Interviewer: What chemical problem does this site pose?

Designer: The target is FlhF, a flagellar biosynthesis protein from Bacillaceae, and the site is a long, mostly helical surface where greasy side chains lie among charged ones. A binder has to cover the hydrocarbon while leaving those charges with water or a partner. Every structure and outcome here is a prediction, with no experiment behind it.

Interviewer: The target sequence is: MGKFSPDNMSQIRKEIGFSPEEIYRKLDEEYGSSSYRVLNKGKKRKWFRKQYIFEFELIQDQKKKDRKTIIDILKESKNERVSSLKNEETLTKIEQIKPETEKVLSSEFSEVWDYLKEQEVDSKWIEHLLETAQKENPKTFEEWKQKVNGVIEQEMTDWAEKNDYQILTLFGPTGVGKTTTLIKIMNRLQKGAKKIGVITTDNFRVGAYEQMKNYSEKLDFPLIQSNIDELKIPVNVFKHQKGMDYILIDTYGRNPKDTEMKEEIEMYLKTVNPESVSLVLAANQKYKDMVKTIRAYDGVSIDHLIITKMDETDSYGFIYNLYKEFNIPISYLTYGQKVPDDIELFTAKNYTKKLWEAFSN

The starting minibinder, with 75 residues, is: MTKKEKLEALDAIEAELDMRFFFLLDEVNDALEFPEDLGSDENFQREIERLLRRAESIDRKMDAVFRARKEVYKE

Computed backbone of the complex, before any changes:
Amino acid sequence: MGKFSPDNMSQIRKEIGFSPEEIYRKLDEEYGSSSYRVLNKGKKRKWFRKQYIFEFELIQDQKKKDRKTIIDILKESKNERVSSLKNEETLTKIEQIKPETEKVLSSEFSEVWDYLKEQEVDSKWIEHLLETAQKENPKTFEEWKQKVNGVIEQEMTDWAEKNDYQILTLFGPTGVGKTTTLIKIMNRLQKGAKKIGVITTDNFRVGAYEQMKNYSEKLDFPLIQSNIDELKIPVNVFKHQKGMDYILIDTYGRNPKDTEMKEEIEMYLKTVNPESVSLVLAANQKYKDMVKTIRAYDGVSIDHLIITKMDETDSYGFIYNLYKEFNIPISYLTYGQKVPDDIELFTAKNYTKKLWEAFSN
Amino acid sequence: MTKKEKLEALDAIEAELDMRFFFLLDEVNDALEFPEDLGSDENFQREIERLLRRAESIDRKMDAVFRARKEVYKE
């Protein structure tokens, strides 16, 4: 009997019985107790007996109607030119369907979606995270959160300070905190009983060398001031004469729009040949400017990103976006302005904790 | 599988399809609200065709879930 006709979708179905309990039992047995909605309960008296008539709809009938509406919209749009679209009426239909679609999703799913949007995770990455998490059929908000975190923690690599480089160079635009970050890294390495030499090439900022010299004296590390085109000698001094375990090179900050930047970087790389190249970005920059900065280094092998000024933002989704977009490891995160402290290694678990810090309750 | 286990598996599949339809709605809205962001009539038609294929796939799979659920309730 029960052939379903999509073209004759009566949203209103009828069931008849001699008591309301009998009708509910019939509906539960045929469809399941959560699969229908009773719209109207009527009675009629026939041959000295009460007869109950329930009008109902299946939840899936409304969902089918909504899917057909979207399919029809897409079919109608298929042959339209952009300039001839009658968008207002069509967009109204979509706006009417959106709330109904949200009603069939769990409130827990909606909370996670909304929060990741608030954290400025790109929609395509939210979709990826939630589709992957859904495969494990999470039921509670905490289960959703744990599965999302699990996906991120599986994908992102923890940074380990390695012995596989001697020369680290920091690149980045002006104002991102490159110099102070270099000192924070130096201090971490020094605590590991390593010998670290620092070379500064920032001869442009007023007092830049004096600032670095003060840190050199306070934190007891050797410092050489050089021009970027004269780096061979100080690098050789630290590498071969002083036997430094690490050589950290601070560069002059460059605007990504600077046309001379690529030529200077190419000359630098040929002269110094560093094993580790970092790009420093500030968490309070616009995401589009971070992307432009990374792309300005196209053709340079950036080994890791350093994210500074983490205390100057309340949304942390951009870190996941950068990782998914560029596949460049994150090495360090910095907070606050205290030198040589306020730095930590990146770990995916600490990142996921940070991502959820602003969530109420 | 028990009847309960079959229904739970179907519930999980349905939830995934509901989520995919939610994402599809967002993409359909963006394509129709800001069609000029796609650059050309050809790019727009390509995107509409892609979205239509996804919508039809979701619809077919949801119909299959409904049929499977009906069979389980007959057991």

Each step modifies the current lead, and its replacements are kept only if the prediction improves. What happens to affinity when Phe21Leu, Phe22Leu and Phe23Tyr enter the binder's first helix?

Designer: Predicted affinity falls. Leu21 loses target Asp66. Phe22 lies against target Thr101, Glu102, Leu105, Phe109 and Trp113, whereas Leu22 keeps only Glu102. Tyr23 gains a hydrogen bond to target Asp114 but leaves Phe109, Glu127 and Leu130. Poorer coverage of this greasy patch is a likely cause, though no single replacement can be blamed.

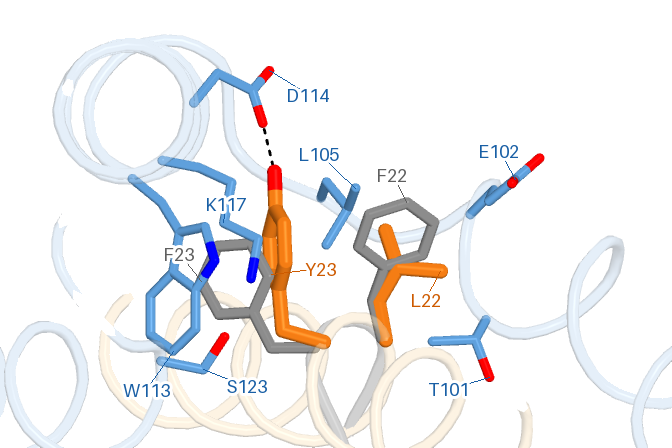
Phe23Tyr and Phe22Leu near target Leu105, Trp113 and Asp114, with the old binder laid onto the new pose, old side chains gray, new ones orange and target residues blue. In every panel, a dashed line is a polar contact in that particular model; the text goes by what most predictions agree on, which may be fewer bonds.

Interviewer: Are Phe23Trp, Pro35Met and Leu52Ile deleterious to binding?

Designer: Yes, they are predicted to be. Trp23 keeps target Trp113 but loses Phe109 and Leu130, so a larger ring need not fit better. Met35, in the binder's loop, gives up target Leu85, and Ile52, in its second helix, gives up Ile71. Each sheds hydrophobic contact, and the starting design remains the current lead.

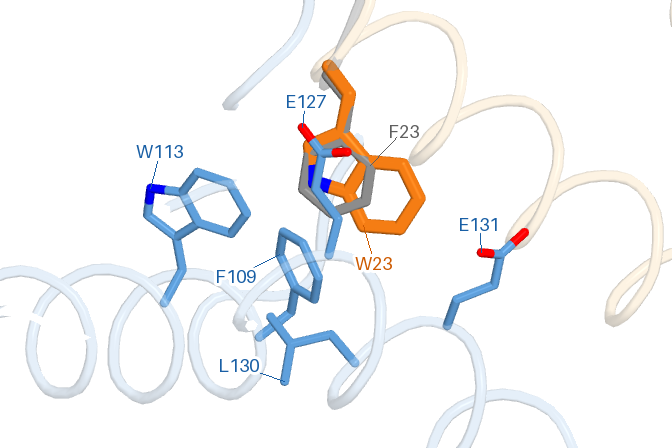
Phe23Trp beside target Phe109, Trp113, Glu127 and Leu130.

Interviewer: Do Pro35Ala, Ile48Met and Phe66Glu improve recognition of the target?

Designer: No, modelled recognition is about the same. Ala35 lets go of target Val82 and Leu85, Met48 retains Ser77 but not Leu74 or Lys78, and Glu66 leaves Leu58 and Gln60. Binder Asp26 gains a salt bridge to target Lys117, which may compensate. The set is not kept.

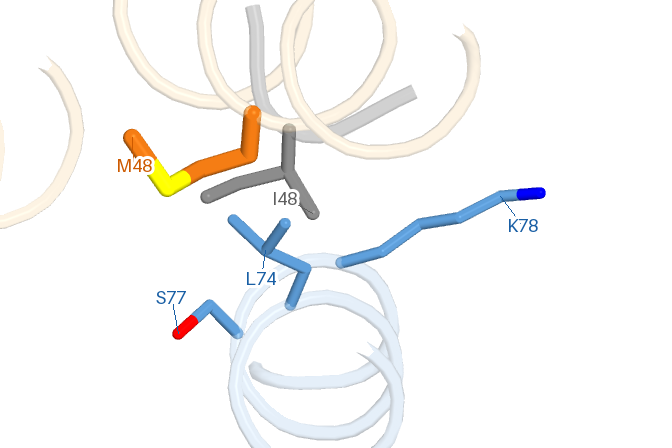
Ile48Met beside target Leu74, Ser77 and Lys78.

Interviewer: Tell me whether the variant with Glu14Lys, Phe21Ile and Leu51Ile gains or loses affinity.

Designer: Neither; computed affinity hardly moves. Reversing the charge at binder position 14 trades a salt bridge with target Lys63 for a hydrogen bond to Ser34. Ile21 keeps target Arg67 but loses Asp66 and Ile70, while Ile51 still meets Leu74. New packing, such as binder Val28 on target Ile94, may offset the losses.

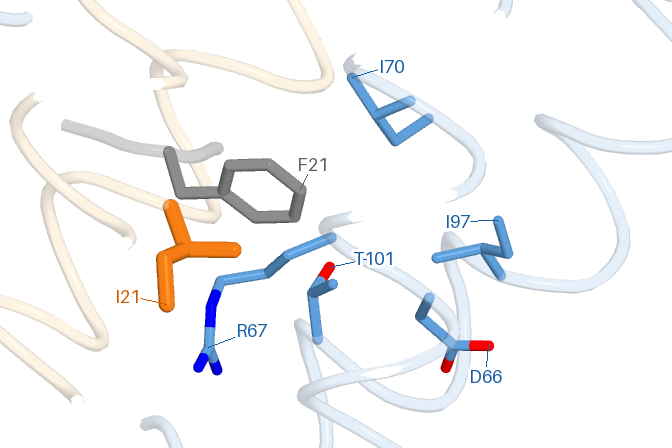
Phe21Ile beside target Asp66, Arg67 and Ile70.

Interviewer: Relative to the current lead, would Leu32Ala, Leu51Met and Ala55Asn be expected to raise or lower binding?

Designer: Lower it sharply, most likely. In the current lead, Leu32 forms a backbone hydrogen bond to target Asn87, Leu51 rests on Leu74, and Ala55 grazes Ile71 and Leu74. The variant has no reliable predicted placement, so its contacts cannot be read. A larger, polar asparagine might suit those greasy neighbours poorly, but that is conjecture.

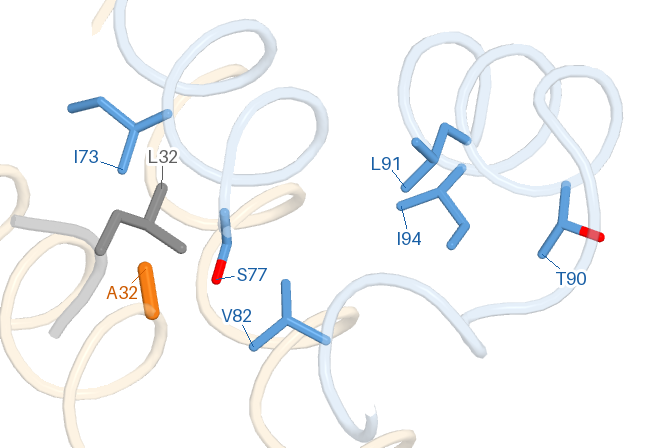
Leu32Ala with target Val82, Thr90, Leu91 and Ile94.

Interviewer: What happens to affinity with Asp18Gln and Phe23Lys?

Designer: It falls in the prediction. Neutral Gln18 loses aspartate's salt bridge to target Lys63 and its contact with Val104. Lys23 finds no lasting partner, and binder Met19 comes away from target Phe109, Leu130 and Glu131. A flexible, charged chain seems a poor substitute for the ring, although the lost salt bridge could also matter.

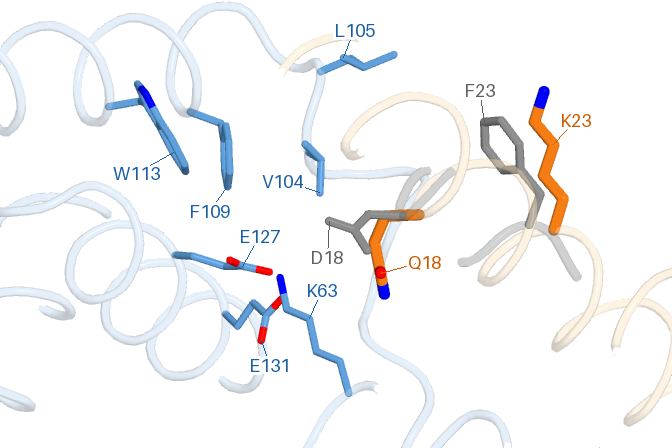
Phe23Lys and Asp18Gln with target Lys63, Val104, Phe109 and Trp113.

Interviewer: Do Asn29Tyr and Lys70Ala harm binding?

Designer: No, they are predicted to be neutral. Asn29 touches target Ile94, while Tyr29 also reaches Leu91 and Glu95, hydrogen bonding to the latter. Binder position 70 stays off the target either way. However, binder Pro35 and Phe44 lose target Leu85, perhaps cancelling the local gain.

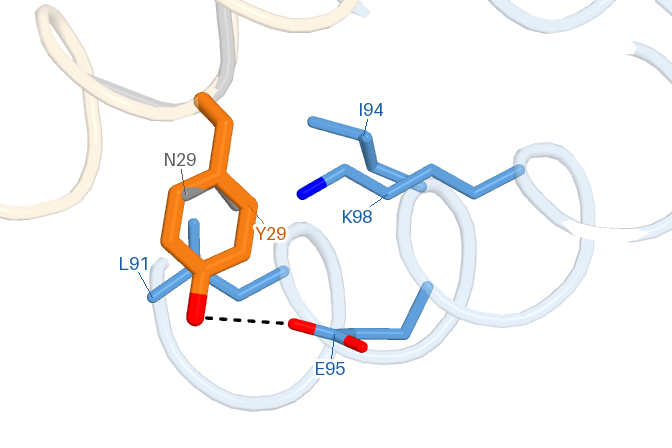
Asn29Tyr beside target Leu91, Ile94 and Glu95.

Interviewer: Is recognition improved by Glu16Asp and Phe66Leu?

Designer: No, it is essentially unaffected in the model. The shorter Asp16 loses a faint contact with target Gln134, and Leu66 keeps Gln60 while releasing Leu58. Binder Asp41 adds a salt bridge to target Arg81. The ring near the end of the second helix appears dispensable.

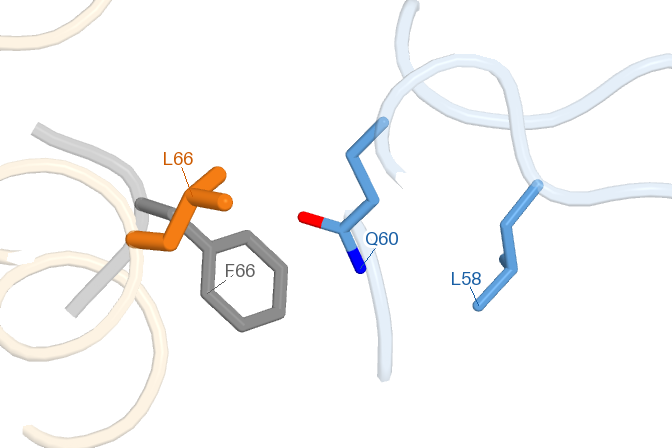
Phe66Leu beside target Leu58 and Gln60.

Interviewer: Does the Asn29Arg and Tyr73Arg variant gain or lose affinity?

Designer: Neither, by prediction. Arg29 leaves target Ile94 and forms a salt bridge with Glu95, but also sits close to Lys98, whose like charge may cancel the benefit. Arg73, near the binder's tail, keeps target Tyr31 and loses Gly32.

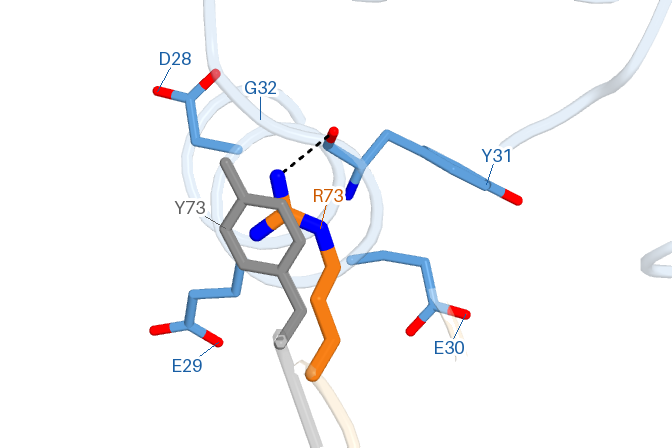
Tyr73Arg beside target Glu29, Glu30, Tyr31 and Gly32.

Interviewer: Would Asn29His and Glu49Asn be expected to raise or lower binding?

Designer: They would likely leave it unchanged. Like tyrosine, His29 extends from target Ile94 to Leu91 and hydrogen bonds to Glu95. Asn49 gives up glutamate's salt bridge to target Lys78 and only brushes that residue. Either the effects balance or both are small. The starting design is still the current lead.

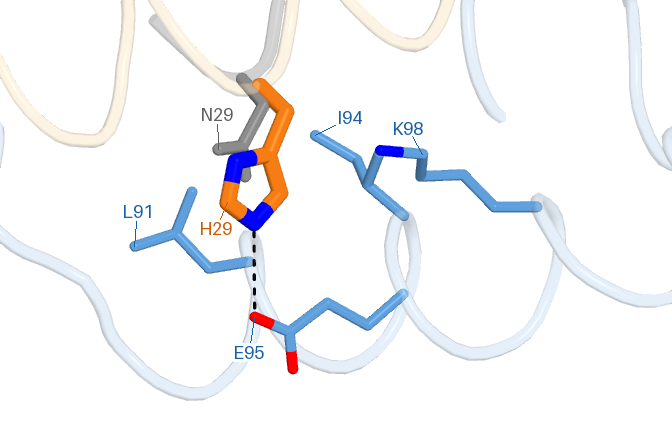
Asn29His beside target Leu91, Ile94 and Glu95.

Interviewer: How does affinity respond to Gln45Arg and Phe66Tyr?

Designer: Predicted affinity holds steady. Gln45, in the second helix, hydrogen bonds to the target backbone at Ser77, Lys78 and Glu80, whereas Arg45 only skims Lys78 and Asn79. Tyr66 loses target Leu58 but hydrogen bonds to Lys63, and binder Asp26 pairs with target Lys117. These polar contacts seem exchangeable, perhaps because water competes for them.

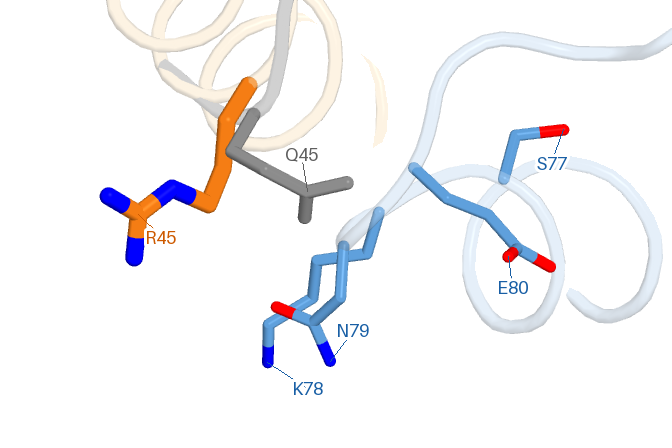
Gln45Arg beside target Ser77, Lys78, Asn79 and Glu80.

Interviewer: Is the combination of Asn29Tyr, Gln45Arg and Tyr73Asn deleterious?

Designer: No, it is computed to be neutral. Tyr29 again adds target Leu91 and Glu95, Arg45 again forfeits the backbone hydrogen bonds, and Asn73 releases Tyr31 and Gly32. Binder Asp26 and Asp41 gain salt bridges to target Lys117 and Arg81. The contacts shift without a net benefit, so nothing is kept.

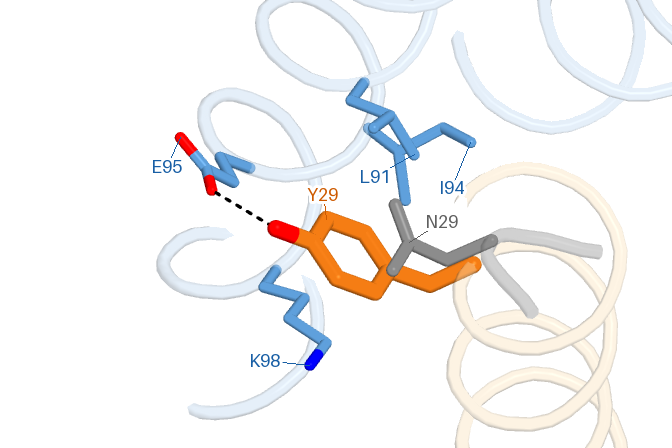
Asn29Tyr with target Leu91, Ile94, Glu95 and Lys98.

Interviewer: Do Phe23Lys, Asn29Tyr and Glu56Ile confer better recognition?

Designer: No, predicted recognition worsens. This time Lys23 touches target Trp113, hydrogen bonds to Ser110 and pairs with Asp114, but Phe109, Glu127 and Leu130 are lost to it. Tyr29 makes the same contacts as before, and Ile56 still meets target Ile71. Since Tyr29 is tolerated in other steps, I suspect the lysine, even with polar partners available.

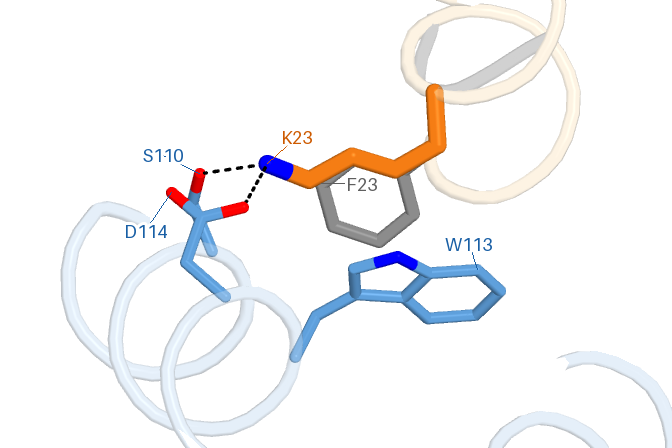
Phe23Lys near target Ser110, Trp113 and Asp114, with the old binder laid onto the new pose.

Interviewer: Tell me whether Asp18Gly, Phe22Gln and Leu52Phe bring a gain or loss of affinity.

Designer: A large predicted loss. Gly18 and Gln22 hold no stable target contact, so the salt bridge to target Lys63 and the ring's packing around Leu105, Phe109 and Trp113 both vanish. Glycine also tends to destabilize helices. Phe52 adds target Lys78 to leucine's contacts, but any benefit appears overwhelmed.

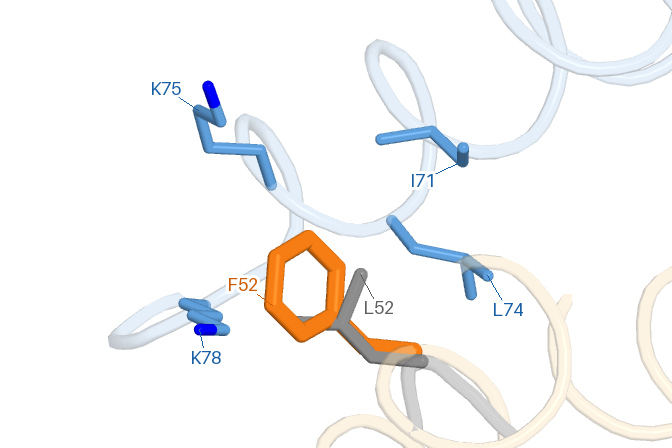
Leu52Phe beside target Ile71, Leu74, Lys75 and Lys78.

Interviewer: Against the current lead, should Phe23Arg and Phe66Asp raise or lower binding?

Designer: Lower it, most likely. Arg23 forms a salt bridge with target Glu127 but abandons Phe109, Trp113 and Leu130, and binder Phe22 also loses target Phe109. Asp66 in the binder keeps only target Gln60. Other steps tolerate changes at binder position 66, even to an acid, which points toward the missing ring at 23.

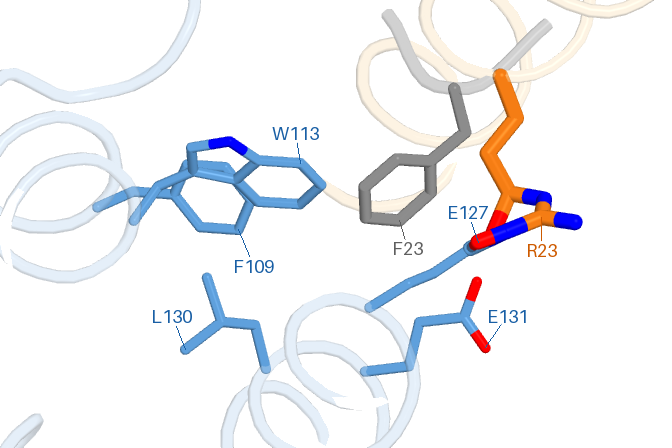
Phe23Arg beside target Phe109, Trp113, Glu127 and Leu130.

Interviewer: What happens to affinity when Met19Ile and Asp26Gln are introduced?

Designer: Predicted affinity rises. Ile19 keeps target Phe109 and Gln134, exchanging Leu130 and Glu131 for Trp144. Gln26 lightly touches target Trp113, where aspartate has no steady contact, and binder Phe23 now reaches target Ile126. The branched isoleucine may seat the first helix more snugly, though the two replacements cannot be separated. Both are carried into the new current lead.

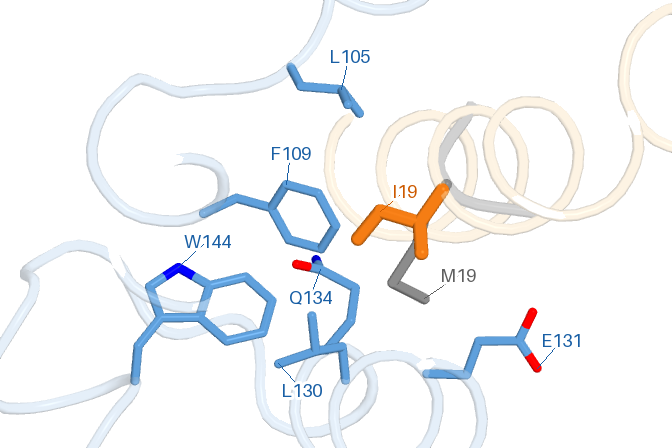
Met19Ile beside target Phe109, Leu130, Gln134 and Trp144.

Interviewer: Are Glu14His, Arg20Ser and Leu52Glu deleterious to binding?

Designer: No, they are predicted to be advantageous, and all are kept. His14 replaces the salt bridge to target Lys63 with a hydrogen bond and also meets Ser34. Ser20 hydrogen bonds to target Glu131, which arginine lies against. Glu52 loses target Ile71, keeps Leu74 and Lys75, and forms a salt bridge with Lys78. An acid plausibly suits that lysine-rich edge, but the credit belongs to the set.

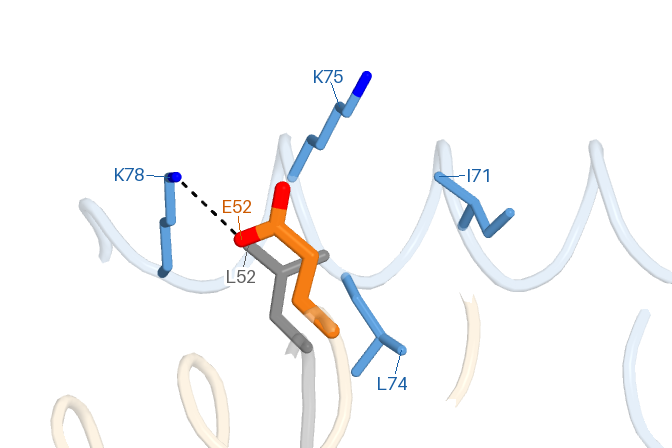
Leu52Glu beside target Ile71, Leu74, Lys75 and Lys78.

Interviewer: Which design is best overall?

Designer: The one combining Glu14His, Met19Ile, Arg20Ser, Asp26Gln and Leu52Glu, which has a confidently modelled interface and is predicted to bind far better than the start.

Its sequence is: MTKKEKLEALDAIHAELDISFFFLLQEVNDALEFPEDLGSDENFQREIERLERRAESIDRKMDAVFRARKEVYKE

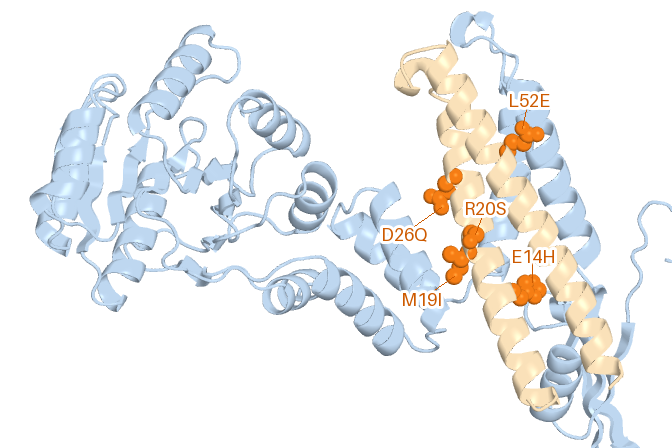
The whole final complex, target pale blue and binder pale orange, with side chains that differ from the start as orange spheres.

Interviewer: What does this target want from a binder?

Designer: The predictions favor a hydrophobic centre on the first helix, with Ile19, Phe22 and Phe23 gathered around target Phe109 and the two rings also meeting Trp113. Binder Leu25, Val28, Ile48 and Leu51 continue the greasy surface across target Ile70, Leu74 and Ile94.

Around that, they favor matched polar groups: binder Asp18 and His14 at target Lys63, Ser20 at Glu131, Glu52 at Lys78, and Asp59 and Asp63 at Lys64 and Arg67. Binder positions 29, 45, 66 and 73 tolerate varied side chains without evident gain.

They argue against replacing Phe22 or Phe23, even for a new hydrogen bond or salt bridge, and against removing the acid at 18 or changing Leu32, Leu51 and Ala55 together. Every such variant fares worse, although each includes several replacements, so the warning for any one position remains an inference.